Reshaping a minibinder against a bAvd-like protein

The binder covers a mostly helical surface of its target, a bAvd-like domain-containing protein from Bacteria candidate phyla. Lysines and arginines border a patch of nonpolar side chains there, and the 68-residue binder lays two helices across it.

Target sequence: MENFHSKDLYSEIPIVRKMLDLYKLFYGYLALFPKKDKYALGSKCEMYIISTLELALAASSSSREEKLIFVKQASTKFDSLKVFLRLANELRILDNKKYLELQKHIQEIGRMLGGWQKTLR

Starting binder: MEELANAALDMGERLEAFFEANPGHPKRAEYERVQEKLDDLIDYAVAGGFEPFTEEEVDEIFRRARAL

A model of the two together, with the target as the first chain:
Amino acid sequence: MENFHSKDLYSEIPIVRKMLDLYKLFYGYLALFPKKDKYALGSKCEMYIISTLELALAASSSSREEKLIFVKQASTKFDSLKVFLRLANELRILDNKKYLELQKHIQEIGRMLGGWQKTLR
Amino acid sequence: MEELANAALDMGERLEAFFEANPGHPKRAEYERVQEKLDDLIDYAVAGGFEPFTEEEVDEIFRRARAL
């Protein structure tokens, strides 16, 4: 595999890599959701992960002015994800171990998104 | 890149907290200049900004930040 410039490899952009790692972890857990929850709460969580990633990608390739709009939207979607993951844990769809593993990624991404947003004000 | 992002975020948070607690500090102008550089570095380190920073540029930003 050829080495690519980090700018040209989406998986090498730190916020994108973090979001991809989160998605891969959640994808594995989603397969274990009860059928009734998989297509409701599980689908909501997956949608927010994907939306956050899409907005982070858009921000990465945008002008400074447009970056702020996309990053704020990404942060909003990510905050929604946090709420629905907590709900999944409270409903015991995600056990505490799985929830804590997801939270490790959530905290890292949240810090990056928050810090990134502050740089663009 | 992740380590750089975390270091820049740590430094920015520390400086912001200090200068917010010390309004009118005589180093306020230098803080604002350094914070502008840290903001660019965070954008680069988090999102792969358009132009990379050299090791020397990173070292200088942190040296100036530590001097505050």

Structures and binding changes alike are computed, not measured, and reflect how a prediction model rates each variant's interface. Every substitution is in the binder, and each trial is compared with the working design, the best one so far.

Is F50Y likely to make the binder stickier? F50 sits in a loop and only brushes the target's S62. No, predicted binding is about the same, and the starting binder remains the working design. The tyrosine grazes target S60 and S61, so its added hydroxyl seems to find little to do at this edge.

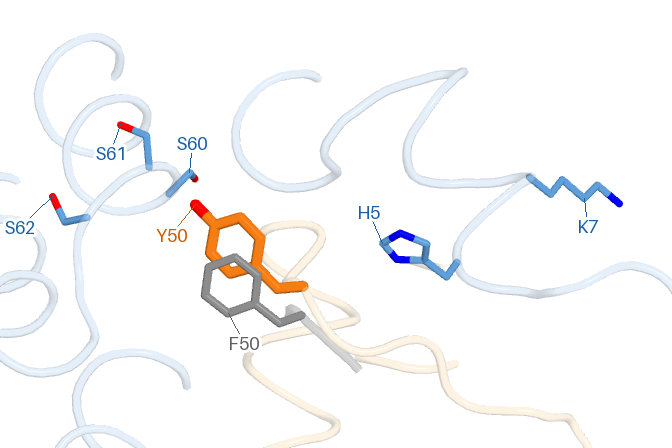
F50Y is shown near target S60, S61 and S62, with the old side chain gray, the new one orange and target residues blue, as in all close-ups. Dashes in these pictures mark polar contacts in a single prediction; a bond that most other predictions lack is treated as absent in the text.

What do E2K and L9A together do to predicted affinity? E2, near the chain's start, forms a salt bridge with target K18 and lies close to the like-charged E108, while L9 in the first helix rests against target R111 and G115. They sharply reduce predicted affinity and are dropped. The model cannot place this variant reliably. Lysine may repel K18, and alanine may leave a gap, but the pairing hides which matters.

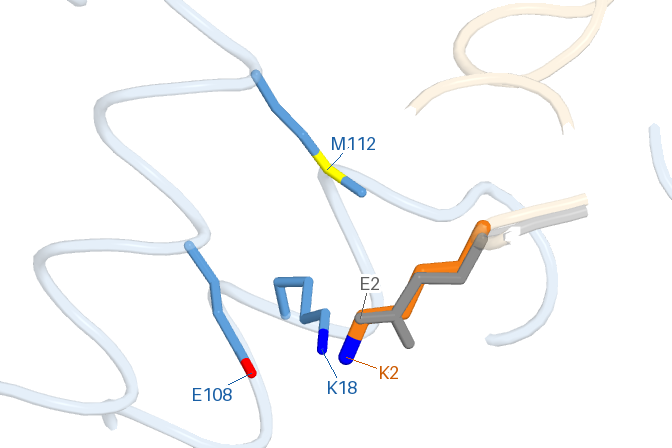
E2K, laid onto the earlier design's pose, is shown with target K18, E108 and M112.

True or false: the V46Y and G48E variant is expected to bind less tightly. V46, in the second helix, nestles among target I15, M112 and W116 and makes a backbone hydrogen bond with I15; the loop residue G48 skims target I13. True, and by a wide margin, so neither is kept. No dependable binding arrangement emerges. Tyrosine may be too large for the valine's niche, or the loop may need glycine's flexibility.

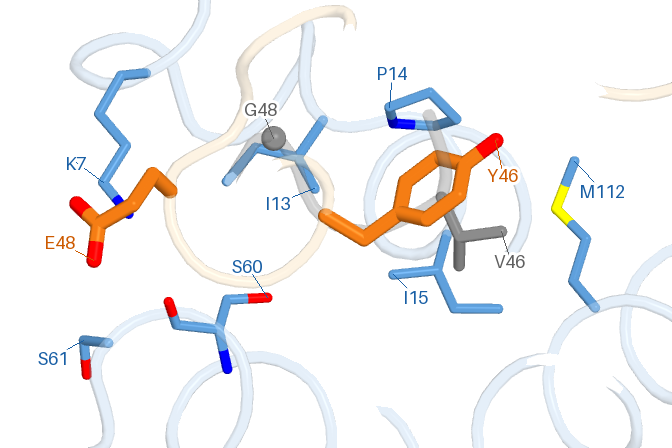
V46Y and G48E, laid onto the earlier design's pose, are shown with target I13, P14, I15 and M112.

Is A45L worth synthesizing, judging by its predicted affinity? A45, in the second helix, makes only glancing contact with target P14. No, it is predicted to bind worse and is set aside. Its placement is uncertain, and the contacts do not explain the loss. Perhaps the larger leucine disturbs the binder's own packing.

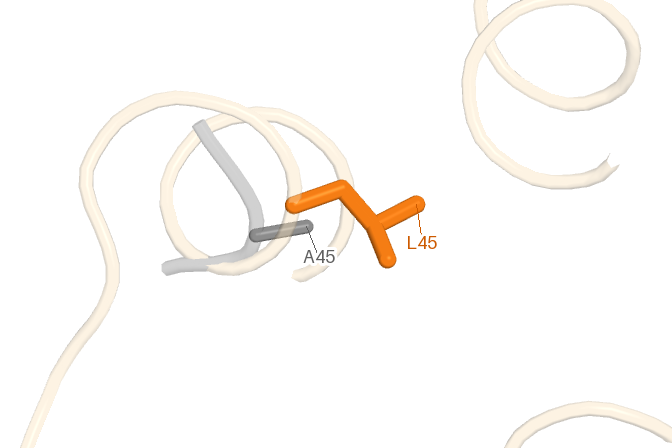
A45L is shown with no target residue close enough to be drawn.

Judge the E16L and D39N variant: does predicted binding drop? E16 in the first helix pairs with target K118, and D39 in the second lies against target T119. Yes, it drops steeply, and the working design stands. The model finds no convincing fit. Both substitutions remove a negative charge beside a positive stretch of the target, which plausibly weakens the attraction.

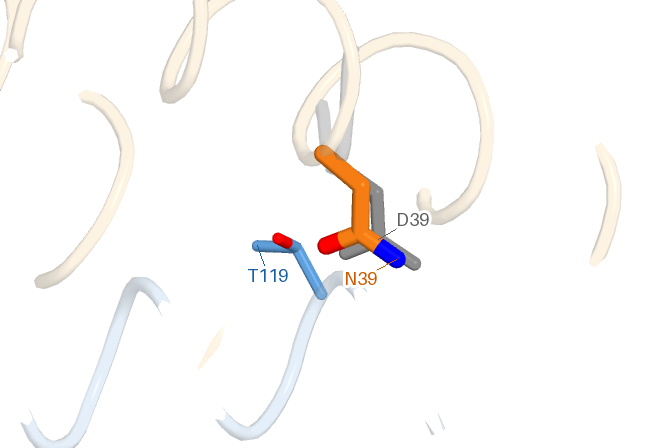
D39N, laid onto the earlier design's pose, is shown with target T119.

Are E13R and F50E likely to make the binder stickier? E13, in the first helix, forms a salt bridge with target R111, and F50 lightly touches target S62. No, the binder is predicted to be less sticky, so both are discarded. The new contacts cannot be read with confidence. Arginine facing arginine would turn attraction into repulsion, although losing the aromatic ring at position 50 could also contribute.

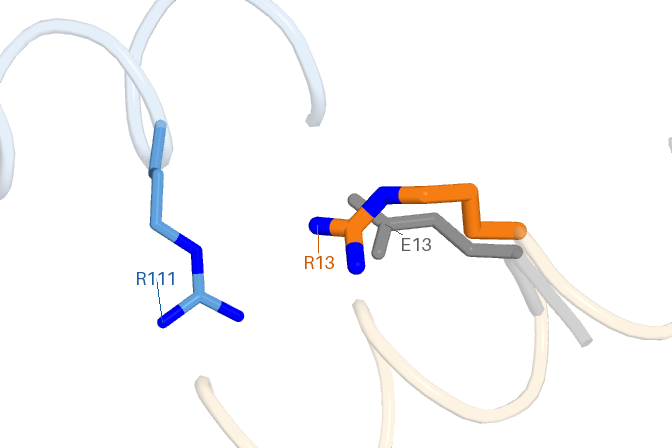
E13R is shown with target R111.

What do E16M and D39Y do to computed affinity? These again replace the binder's partners for target K118 and T119. They reduce predicted affinity and are not carried forward. The complex is too uncertain to inspect. As with the earlier pair at these positions, two acids become neutral residues, so lost charge pairing is a reasonable suspect, though neither position is tested alone.

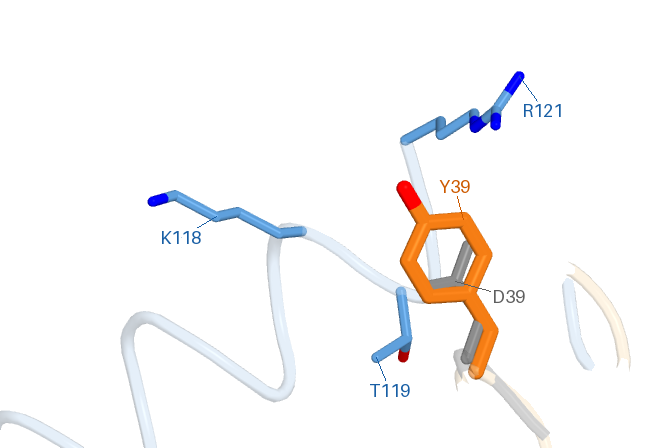
D39Y is shown with target K118, T119 and R121.

True or false: the E2R and I42L variant is expected to bind less tightly. E2 pairs with target K18, and I42 in the second helix leans on target T119. True, it is predicted to bind less tightly and is left behind. Where it sits on the target is unresolved. Arginine puts a positive charge near K18, while leucine branches differently from isoleucine and may fit T119 less well.

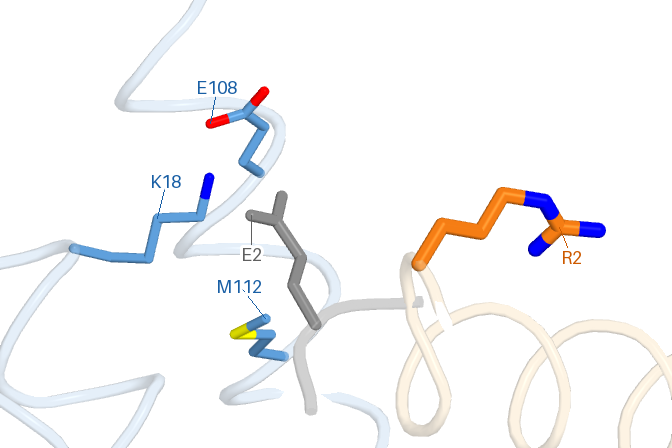
E2R, laid onto the earlier design's pose, is shown with target K18, E108 and M112.

Is the E2M and G48Y variant predicted to bind more tightly, and so worth synthesizing? E2 holds the salt bridge to target K18, and G48 just reaches target I13. No, it is expected to bind worse, so nothing changes. The model settles on no clear arrangement. All three replacements for E2 give up its negative charge, and both replacements for G48 restrict the loop; either could explain this loss.

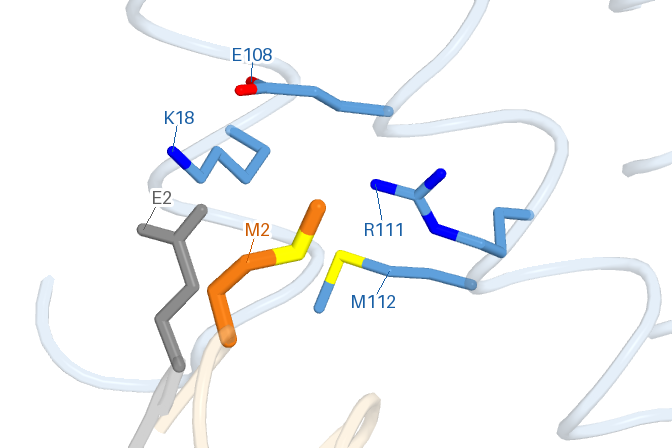
E2M is shown with target K18, E108, R111 and M112.

Judge D10K: does predicted binding drop? D10, in the first helix, joins E13 in pairing with target R111. Yes, it drops, and aspartate stays. Although the variant has no trustworthy placement, this charge reversal comes alone, which supports the inference that R111 favors an acid opposite it.

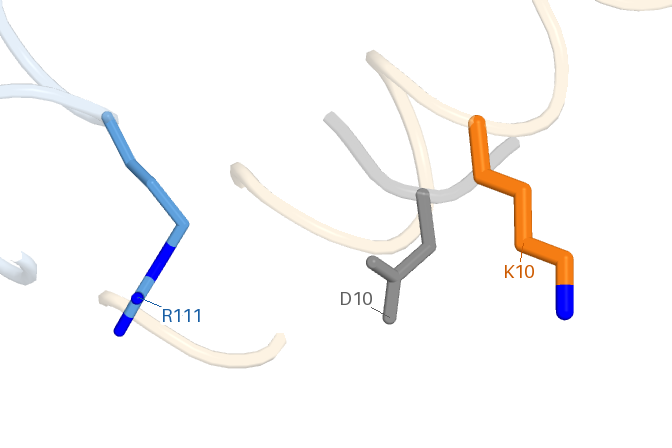
D10K is shown with target R111.

Is A5W likely to make the binder stickier? A5, in the first helix, scarcely reaches target M112. Yes, it is predicted to be much stickier, and this variant becomes the working design. The tryptophan lies against target E108 and M112, its broad ring apparently covering surface that alanine leaves open. Its neighbors adjust too: binder N6 gains a hydrogen bond to target R111, and binder E3 takes over the K18 salt bridge from E2, also coming near the like-charged E108.

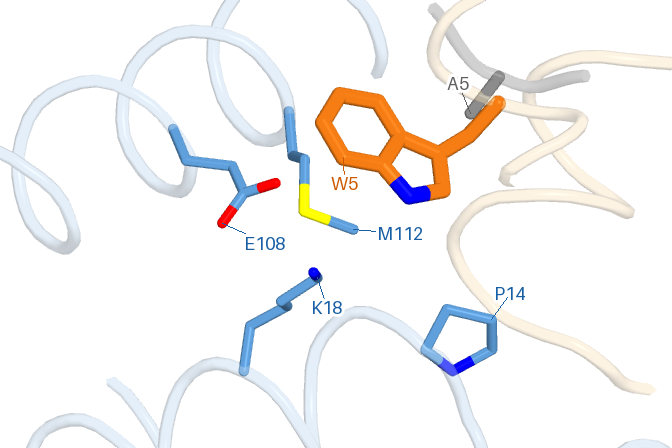
A5W is shown with target P14, K18, E108 and M112.

Please excuse the basic question, but what does L9H do to modelled affinity? L9 rests against target R111 and G115. The substitution greatly reduces predicted affinity and is rejected. Histidine only grazes G115. Binder W5 shifts from target E108 toward G115, the K18 salt bridge passes from binder E3 back to E2, and binder M1 meets target P14. A flat, polar ring probably cannot supply the close nonpolar contact that a glycine's exposed backbone invites.

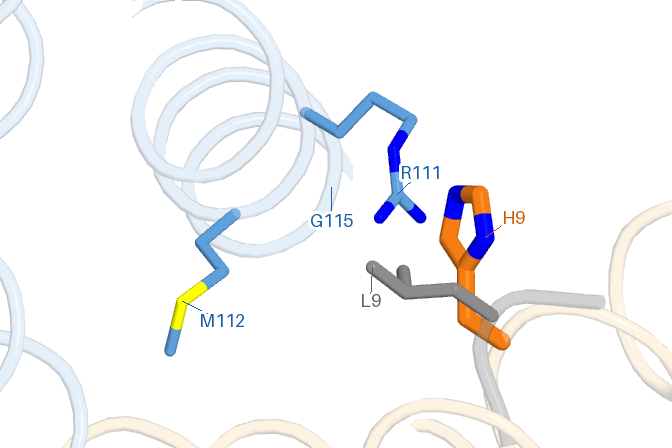
L9H is shown with target R111, M112 and G115.

True or false: the E3H and E16D variant is expected to bind less tightly. E3 now pairs with target K18, close to E108, and E16 pairs with target K118. True, predicted binding weakens, and both glutamates stay. Neither new residue keeps a lasting contact with the target. Histidine lacks the negative charge, while aspartate has it but is one carbon shorter, suggesting that reach matters as well as charge.

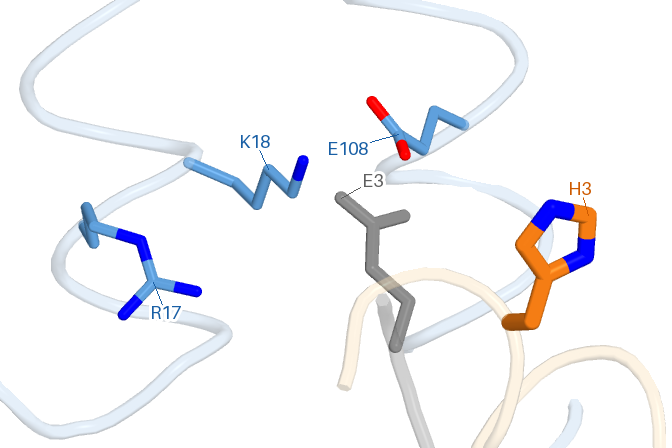
E3H is shown with target R17, K18 and E108.

Is the E16N and A47L variant worth synthesizing if the goal is higher predicted affinity? E16 bridges to target K118, and A47, at the end of the second helix, now sits against target S60 and W116. No, it is expected to bind far worse, and the pair is abandoned. The model cannot dock it with any certainty. Asparagine gives up the salt bridge, and leucine may crowd a space that alanine already fills.

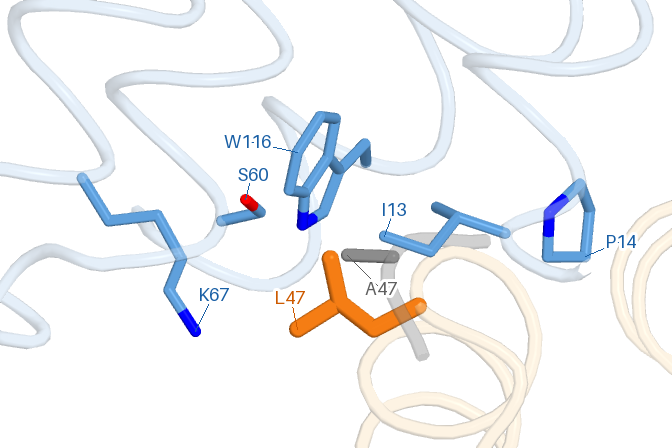
A47L is shown with target I13, P14, S60, K67 and W116.

Judge Y44P: does predicted binding drop? Y44 lies in the second helix and has no persistent contact with the target. Yes, it falls sharply, so tyrosine is retained. No reliable complex results. Proline cannot donate a helix's backbone hydrogen bond, and it probably distorts the turn that presents binder D43 and V46 to the target.

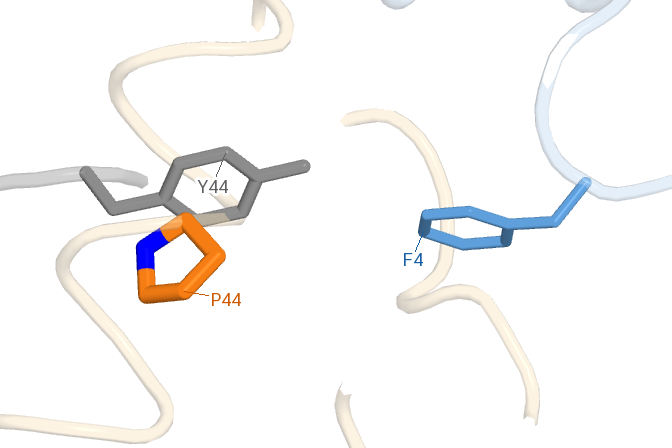
Y44P, laid onto the earlier design's pose, is shown with target F4.

Is G49E likely to make the binder stickier? G49, in the loop after the second helix, makes no regular contact with the target. No, the variant is predicted to be less sticky, and glycine stays. The glutamate finds no steady partner either, so contacts do not explain the result. The loop may need a backbone shape that glycine adopts more easily.

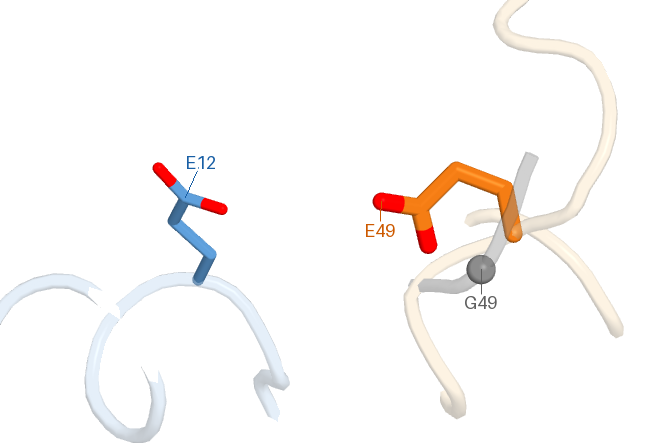
G49E is shown with target E12.

What do L9I and A47G do to computed affinity? L9 contacts target R111 and G115, and A47 contacts target S60 and W116. They raise predicted affinity, and both enter the working design. Isoleucine keeps a nonpolar contact with G115, though not with R111, and the backbone of G47 forms a hydrogen bond with S60. Removing the methyl group may let the helix end approach more closely, but neither substitution can be credited alone.

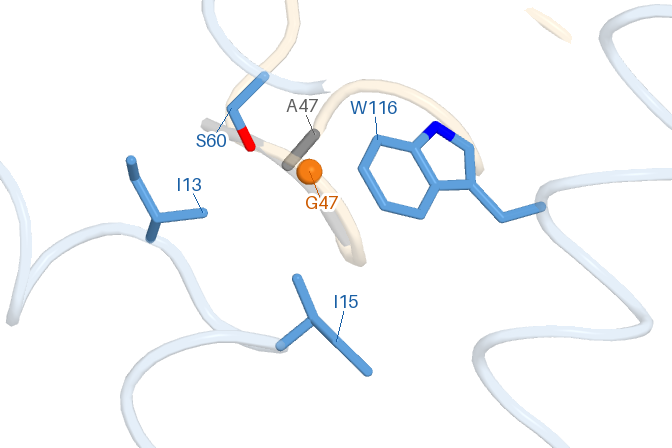
A47G is shown with target I13, I15, S60 and W116.

The best design overall carries A5W, L9I and A47G. It is predicted to bind far better than the starting binder, and its interface is modelled with confidence.

Final binder: MEELWNAAIDMGERLEAFFEANPGHPKRAEYERVQEKLDDLIDYAVGGGFEPFTEEEVDEIFRRARAL

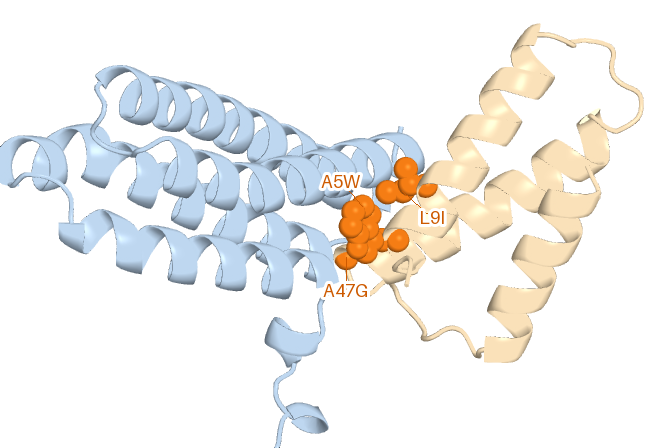
The final complex shows the target in pale blue and the binder in pale orange, with side chains that differ from the start as orange spheres.

The predictions favor a nonpolar center on the binder. Tryptophan at position 5, lying on target E108, R111 and M112, is the clearest gain. Position 9 suits a branched aliphatic residue over target G115, and the compact V46 fits among target I15, M112 and W116. Binder I42 and D39 meet target T119, F50 rests on target K67, and a glycine at 47, tested only alongside I9, bonds to target S60.

Around that center, the predictions favor acids facing the target's positive charges: binder E3 for K18, D10 and E13 for R111, E16 for K118, and D43 for K67. D43 also forms a hydrogen bond with target W116, as binder N6 does with R111. The acid at 10 has the most direct support, since the others are changed only in pairs or not at all. The predictions disfavor lysine at 10, histidine at 9, proline at 44, leucine at 45 and glutamate at 49. With less certainty, they also argue against neutralizing or shortening E16 and adding bulk at 46 through 48.